The target is an N-acetyltransferase from Alphaproteobacteria.

Target sequence: MTIRIDTERLRLRPLAPEDCEAHIQMMLDPAVAATLSPTGGAQSRHDLWRQFASYLGHWDIRGYGWFSVEEKATGAWVGRVGPWMPEGWPGLECGWSIARSHWGQGYAPEAAVGAIKWTFDQFPDLPRIISCIAPANANSQAVAKKIGEQKTAETFELWDMSLDIWAADRAAWLARFG

Starting minibinder sequence: MSLREELLEDFEEAKEEFDKSDMDDDEIADYLTDLFYDFVEDNGEPPDKEFFYWFMSKVIDYLDSR

In silico complex, binder last:
């Protein structure tokens, strides 16, 4: 099945093997990596390749996963977005990463709204969407607020990190964005 | 003047541009993260997690106060 989600400026499609190099290049940028890992561990291409392989595997295991984000005007790959729930996750998460050269244009919130709409449609019994966001991640907190999530009192312990759980209830979200 | 004080001066200058623009908070946060990384590169410093987290706390305070 070919999934395609169109927003005003962006096209979302399932992450594919040919996206691997673009994803590695995005994640090698320390500014992008810092927003995803408070420990700041520099990730090698070796680690990022294995990480990317697991993203493709999530699609095989769960039947959903990250979307590649393409800019309609240019065809450029600009990031990834979408539902994400590996084993042990506290709920179905919407996550996002945009290549640094494409920051500052509101692409993360635009892509996330498109992905969340798709997710709620695919899972009609899903009561909310979450995002696990580090307390120091100002960028992702601002995106979360813009896409209709609110910080909860819940946390998620991942490795050595304590992440805040941001959430949007299905009914309230669909009334605002649906 | 310390690196933190120098960066805060750049931040204060940037706030004047945010006051003149229609930038949303997510666009401001992207701009300020770019400002941090450009600053450390220009000063020949490797990325420092404590310095980054300290600056991000200033950004969060600013966005919450808008």

All structures and binding effects described here come from computational prediction, not from laboratory measurement.

What happens when the binder takes the mutations D25N and Y37F?

Prediction: Binding is expected to stay about the same. Binder residue 25 only grazes target Ala142, whether Asp or Asn. Phe37 keeps the tyrosine's contacts with target Pro30 and Ala31 and adds Ala34, so the hydroxyl seems dispensable. The starting design remains the parent sequence, on which trials are built.

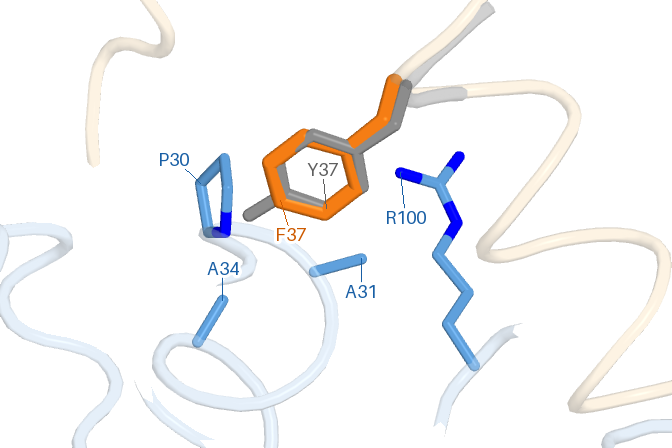
Y37F near target Pro30, Ala31 and Ala34, with the old side chain gray, the new one orange and target residues blue. These views use one predicted model apiece and draw its polar contacts as dashes; only those that persist from model to model count as bonds in the text.

How does the binder fare with D30Q and D34R?

Prediction: This pair is predicted to impair binding severely and is discarded. In the parent sequence, Asp30 rests against target Trp103 and hydrogen-bonds to Asn139 and the Gly104 backbone, while Asp34 forms a salt bridge with target Arg100. The variant cannot be placed reliably, but Arg34 would plausibly repel Arg100, and the longer Gln30 may misalign those bonds.

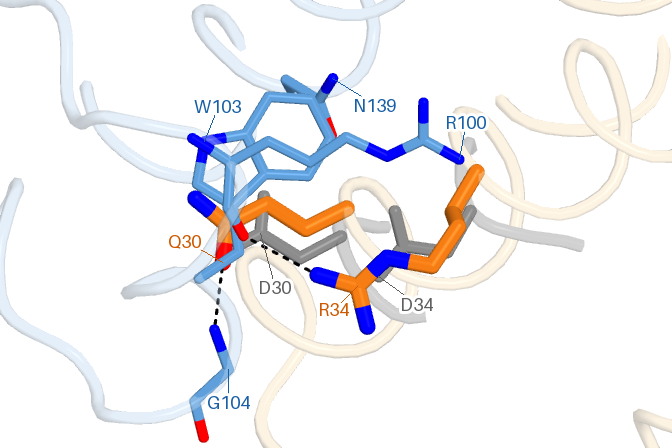
D30Q and D34R with target Arg100, Trp103, Gly104 and Asn139.

What do D26Q and D34L do?

Prediction: Modelled binding is greatly impaired, so neither is kept. Binder Asp26 normally sits against target Pro109, Ala142 and Val143 and pairs with Lys146. No dependable complex emerges, perhaps because this trial removes acidic partners of both Lys146 and Arg100.

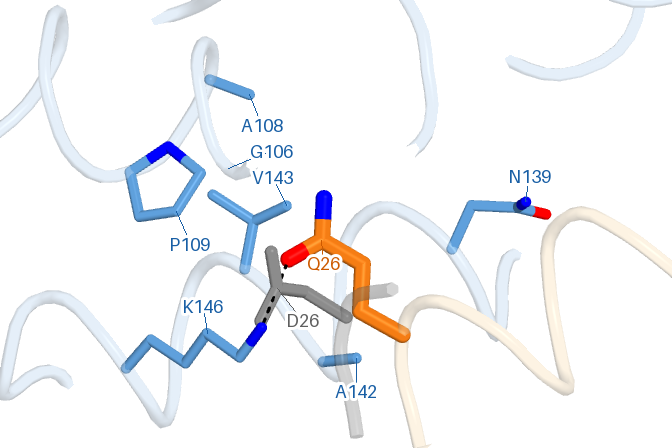
D26Q among target Pro109, Ala142, Val143 and Lys146.

And D26A with D34R?

Prediction: These too are predicted to impair binding sharply and are dropped. The binder's position becomes uncertain. Its small, neutral Ala26 cannot form the salt bridge to target Lys146, and Arg34 reverses the charge facing target Arg100. Either could be responsible.

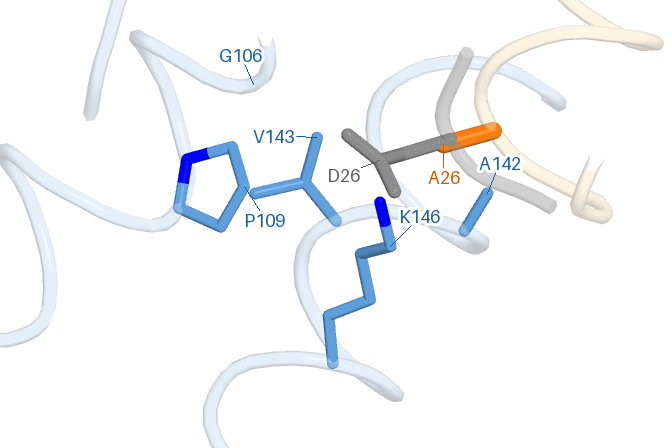
D26A beside target Pro109, Ala142, Val143 and Lys146.

What follows from D26T and D64N?

Prediction: Computed binding hardly changes, and the parent sequence stands. Binder Thr26 gives up the salt bridge and the contact with target Pro109, but fits against Ala142, Val143 and Lys146. Binder Asn64 holds target Lys145 by a hydrogen bond in place of a salt bridge. Neither charge appears essential when other contacts substitute.

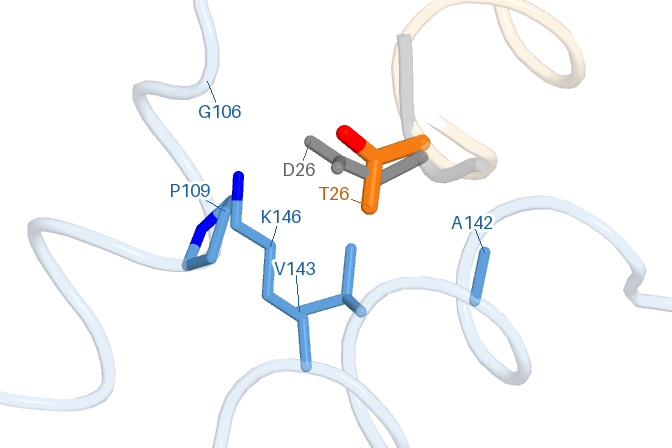
D26T with target Ala142, Val143 and Lys146.

How do D26S and D30N affect the complex?

Prediction: They are expected to impair binding heavily and are set aside. There is no trustworthy structure to inspect. Binder Ser26 lacks the methyl group of the tolerated threonine, and Asn30 swaps an acceptor oxygen for a donor group, which may upset the bonds to target Gly104 and Asn139.

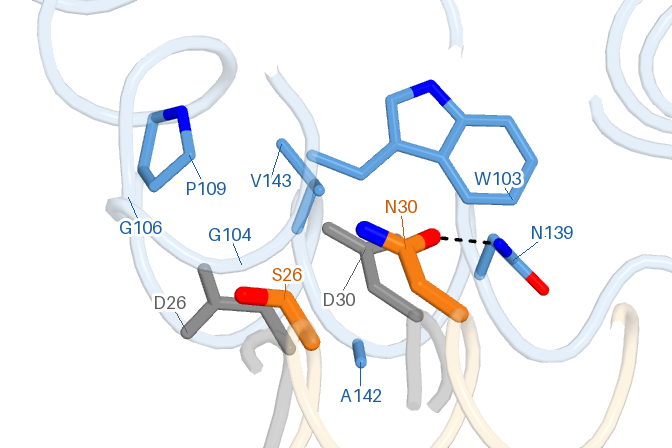
D26S and D30N near target Trp103, Gly104, Asn139 and Ala142.

What about D26E together with I60A?

Prediction: Binding is predicted to be severely impaired, and the parent sequence stays. Binder Glu26 keeps the charge but may be too long for its niche, while Ala60 loses most of the side chain that covered target Ala136 and Ala138. The model finds no convincing arrangement, and the two effects cannot be separated.

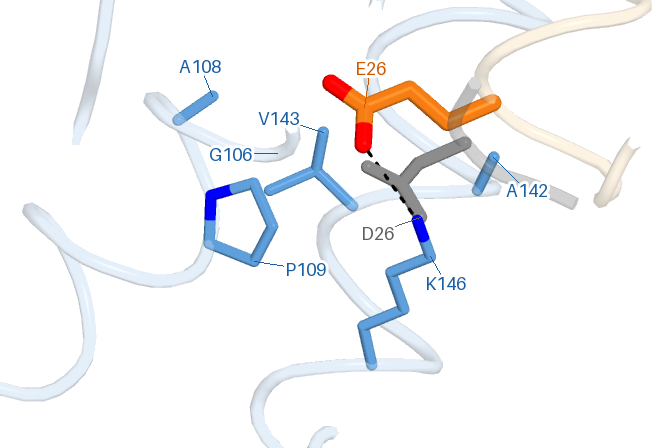
D26E among target Pro109, Ala142, Val143 and Lys146.

What is the effect of E27H and M56L?

Prediction: Together they greatly impair modelled binding and are not retained. In the parent sequence, Glu27 lies against target Gly104 and Met56 against target Ala136. Branched leucine might fit less easily than flexible methionine, but the variant has no reliable placement, and these modest contacts do not explain so large a loss.

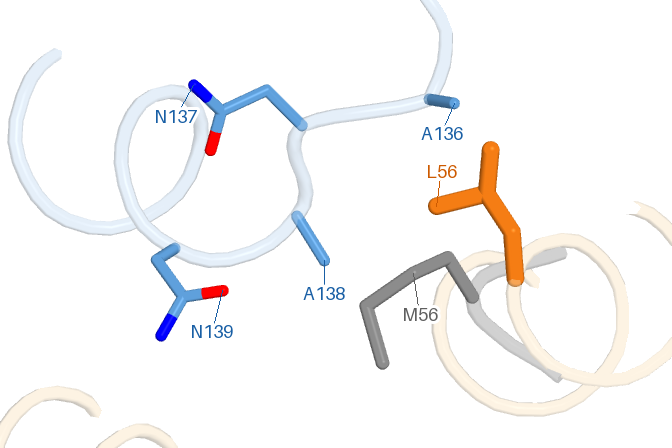
M56L laid onto the parent's pose, near target Ala136, Ala138 and Asn139.

How does a trial of T33Y and K49D turn out?

Prediction: It is predicted to impair binding drastically, so both mutations are dropped. Binder Thr33 touches target Trp103 and hydrogen-bonds to Asn139, while binder Lys49 bonds to the backbone of target Pro38. The new geometry is unresolved, but tyrosine may crowd the threonine's space, and aspartate cannot donate a hydrogen bond as lysine does.

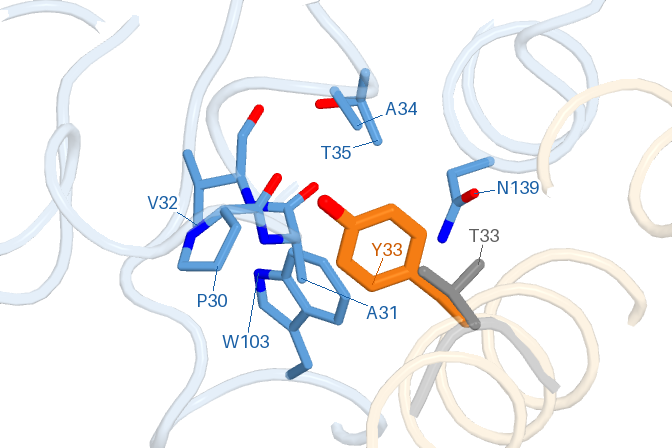
T33Y overlaid on the parent's pose, with target Ala34, Trp103 and Asn139.

What comes of D24E and E45L?

Prediction: The pair is predicted to improve binding and becomes part of the parent sequence. In a binder loop, Glu24 keeps the salt bridge to target Lys146, though it no longer packs against that lysine. Binder residue 45, in another loop, makes no lasting target contact before or after. The contacts do not explain the gain or show which mutation supplies it.

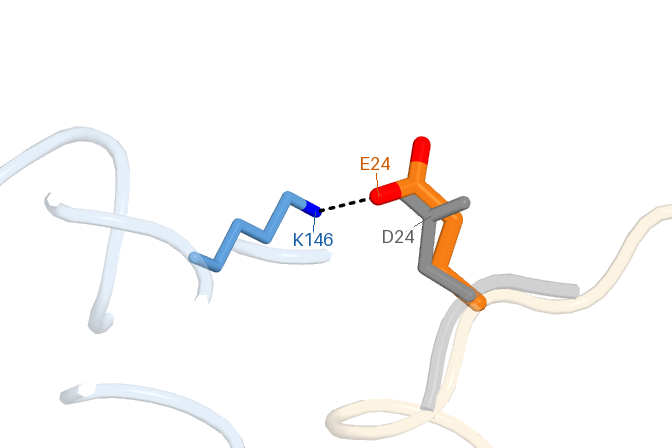
D24E beside target Lys146.

What changes with E27R and D38N?

Prediction: Expected binding is essentially unchanged, so neither is adopted. Binder Arg27 still touches target Gly104 and adds Gln105, but brings its positive charge near target Arg9. Binder Asn38 replaces a salt bridge to target Arg100 with a hydrogen bond. Small gains and losses may cancel.

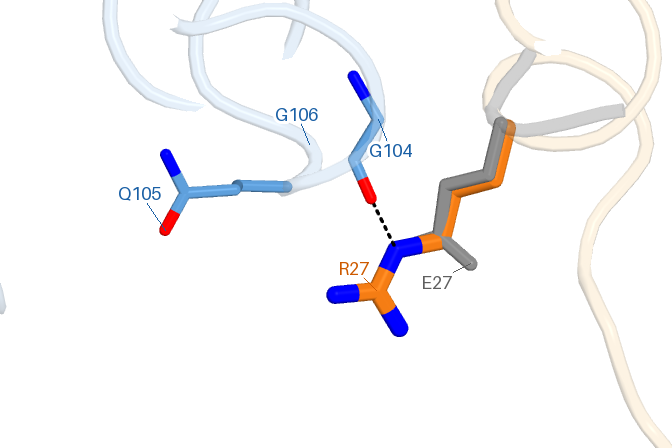
E27R alongside target Gly104, Gln105 and Gly106.

How does the binder respond to Y37V and K49Y?

Prediction: Computed binding is strongly impaired, and both are discarded. In the current parent sequence, Tyr37 covers target Pro30 and Ala31, and Lys49 leans on target Thr39. The variant finds no clear binding position. Valine may be too short to replace the ring, or Tyr49 too bulky beside the target loop.

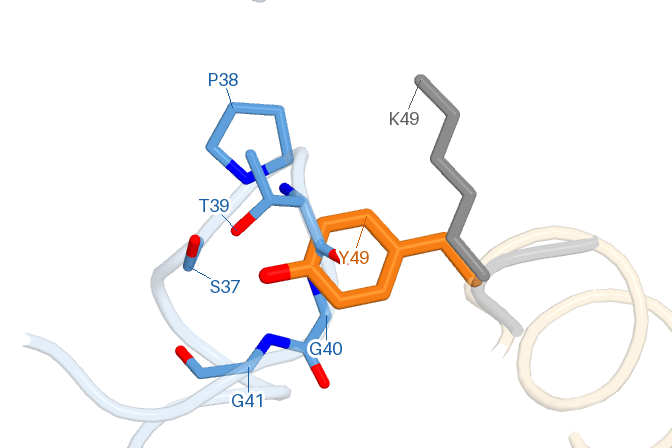
K49Y superimposed on the parent's pose, near target Pro38, Thr39 and Gly40.

What if E27H is paired with D34I?

Prediction: This is predicted to impair binding, and the parent sequence is kept. Binder His27 touches target Gly104 as glutamate did. Binder Ile34 trades the salt bridge with target Arg100 for packing against Trp103, and binder Asp30 loses its packing against Gly104. The added nonpolar contact apparently fails to repay these losses.

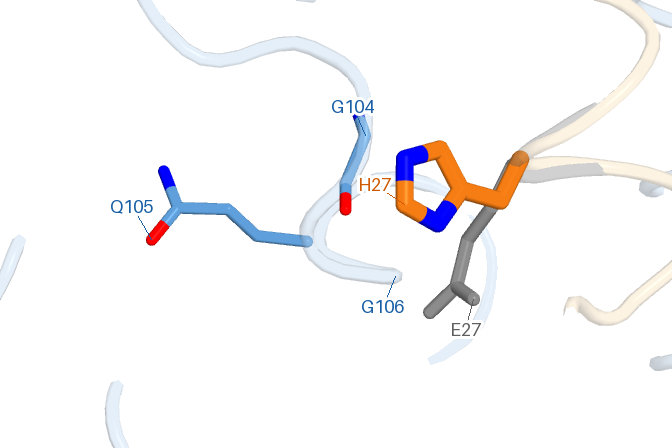
E27H next to target Gly104, Gln105 and Gly106.

Where do E27Q and M56Q lead?

Prediction: Modelled binding improves, and both enter the parent sequence. Binder Gln27 hydrogen-bonds to the backbone of target Gly104, which glutamate only touched. Met56 had just brushed the target in the preceding parent, whereas Gln56 packs against target Ala136 and hydrogen-bonds to its backbone and to Asn139. Amides can both donate and accept hydrogen bonds, which probably suits these polar groups, though neither mutation is tested alone.

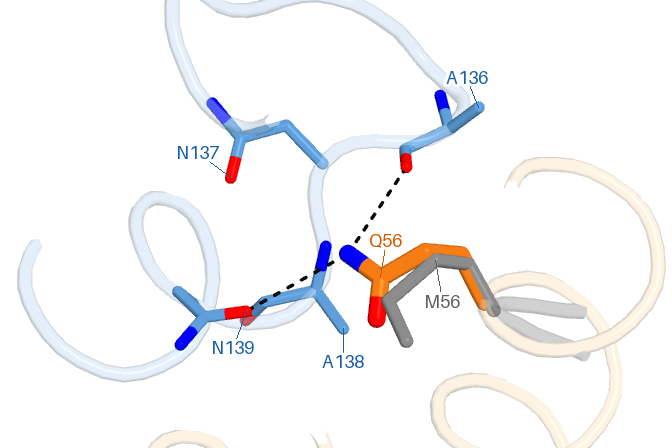
M56Q with target Ala136, Ala138 and Asn139.

What results from Y37F and S57Y?

Prediction: They are predicted to improve binding and are carried forward. Binder Phe37 covers target Pro30, Ala31 and Ala34, as Tyr37 already does in this parent sequence. Ser57 made no consistent contact, but Tyr57 reaches target Pro135 and Ala136, small nonpolar residues well suited to a ring. That new packing is a plausible reason, although no trial isolates it.

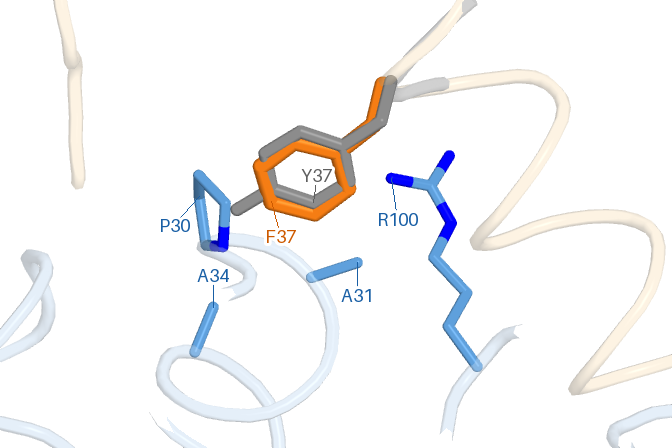
Y37F beside target Pro30, Ala31 and Ala34.

Which design is best overall?

The binder carrying D24E, E27Q, Y37F, E45L, M56Q and S57Y has a confidently modelled interface and is predicted to bind far better than the start.

Final sequence: MSLREELLEDFEEAKEEFDKSDMEDDQIADYLTDLFFDFVEDNGLPPDKEFFYWFQYKVIDYLDSR

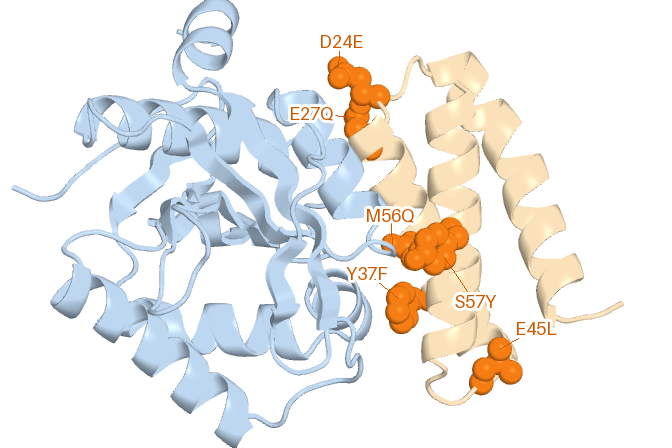
The whole final complex, with the target pale blue, the binder pale orange and side chains that differ from the start as orange spheres.

What does this target want from a binder?

The predictions favor a hydrogen-bonded center, where binder Asp30, Thr33, Gln56 and the Ala29 backbone all engage target Asn139. Binder Gln27 and Asp30 also bond to the target backbone at Gly104, Tyr53 at Pro38, and Gln56 at Ala136.

Around this center, they favor binder acids facing target bases: Glu24 and Asp26 for Lys146, Asp34 and Asp38 for Arg100, and Asp64 for Lys145. Neutral Thr26, Asn38 and Asn64 are tolerated, but every trial replacing Asp34 impairs predicted binding. Rings and nonpolar side chains complete the fit, with binder Phe37 and Phe52 on the target patch of Pro30, Ala31 and Ala34, and binder Tyr53, Tyr57, Val59 and Ile60 along target Pro135, Ala136 and Ala138.

The predictions argue against replacing binder Asp30 or Asp34, enlarging Thr33, shrinking residues 37 or 60, and placing Leu at 56, His at 27, Asp or Tyr at 49, or Gln, Ala, Ser or Glu at 26. Each of these warnings comes from paired mutations, so the blame on any single one remains uncertain.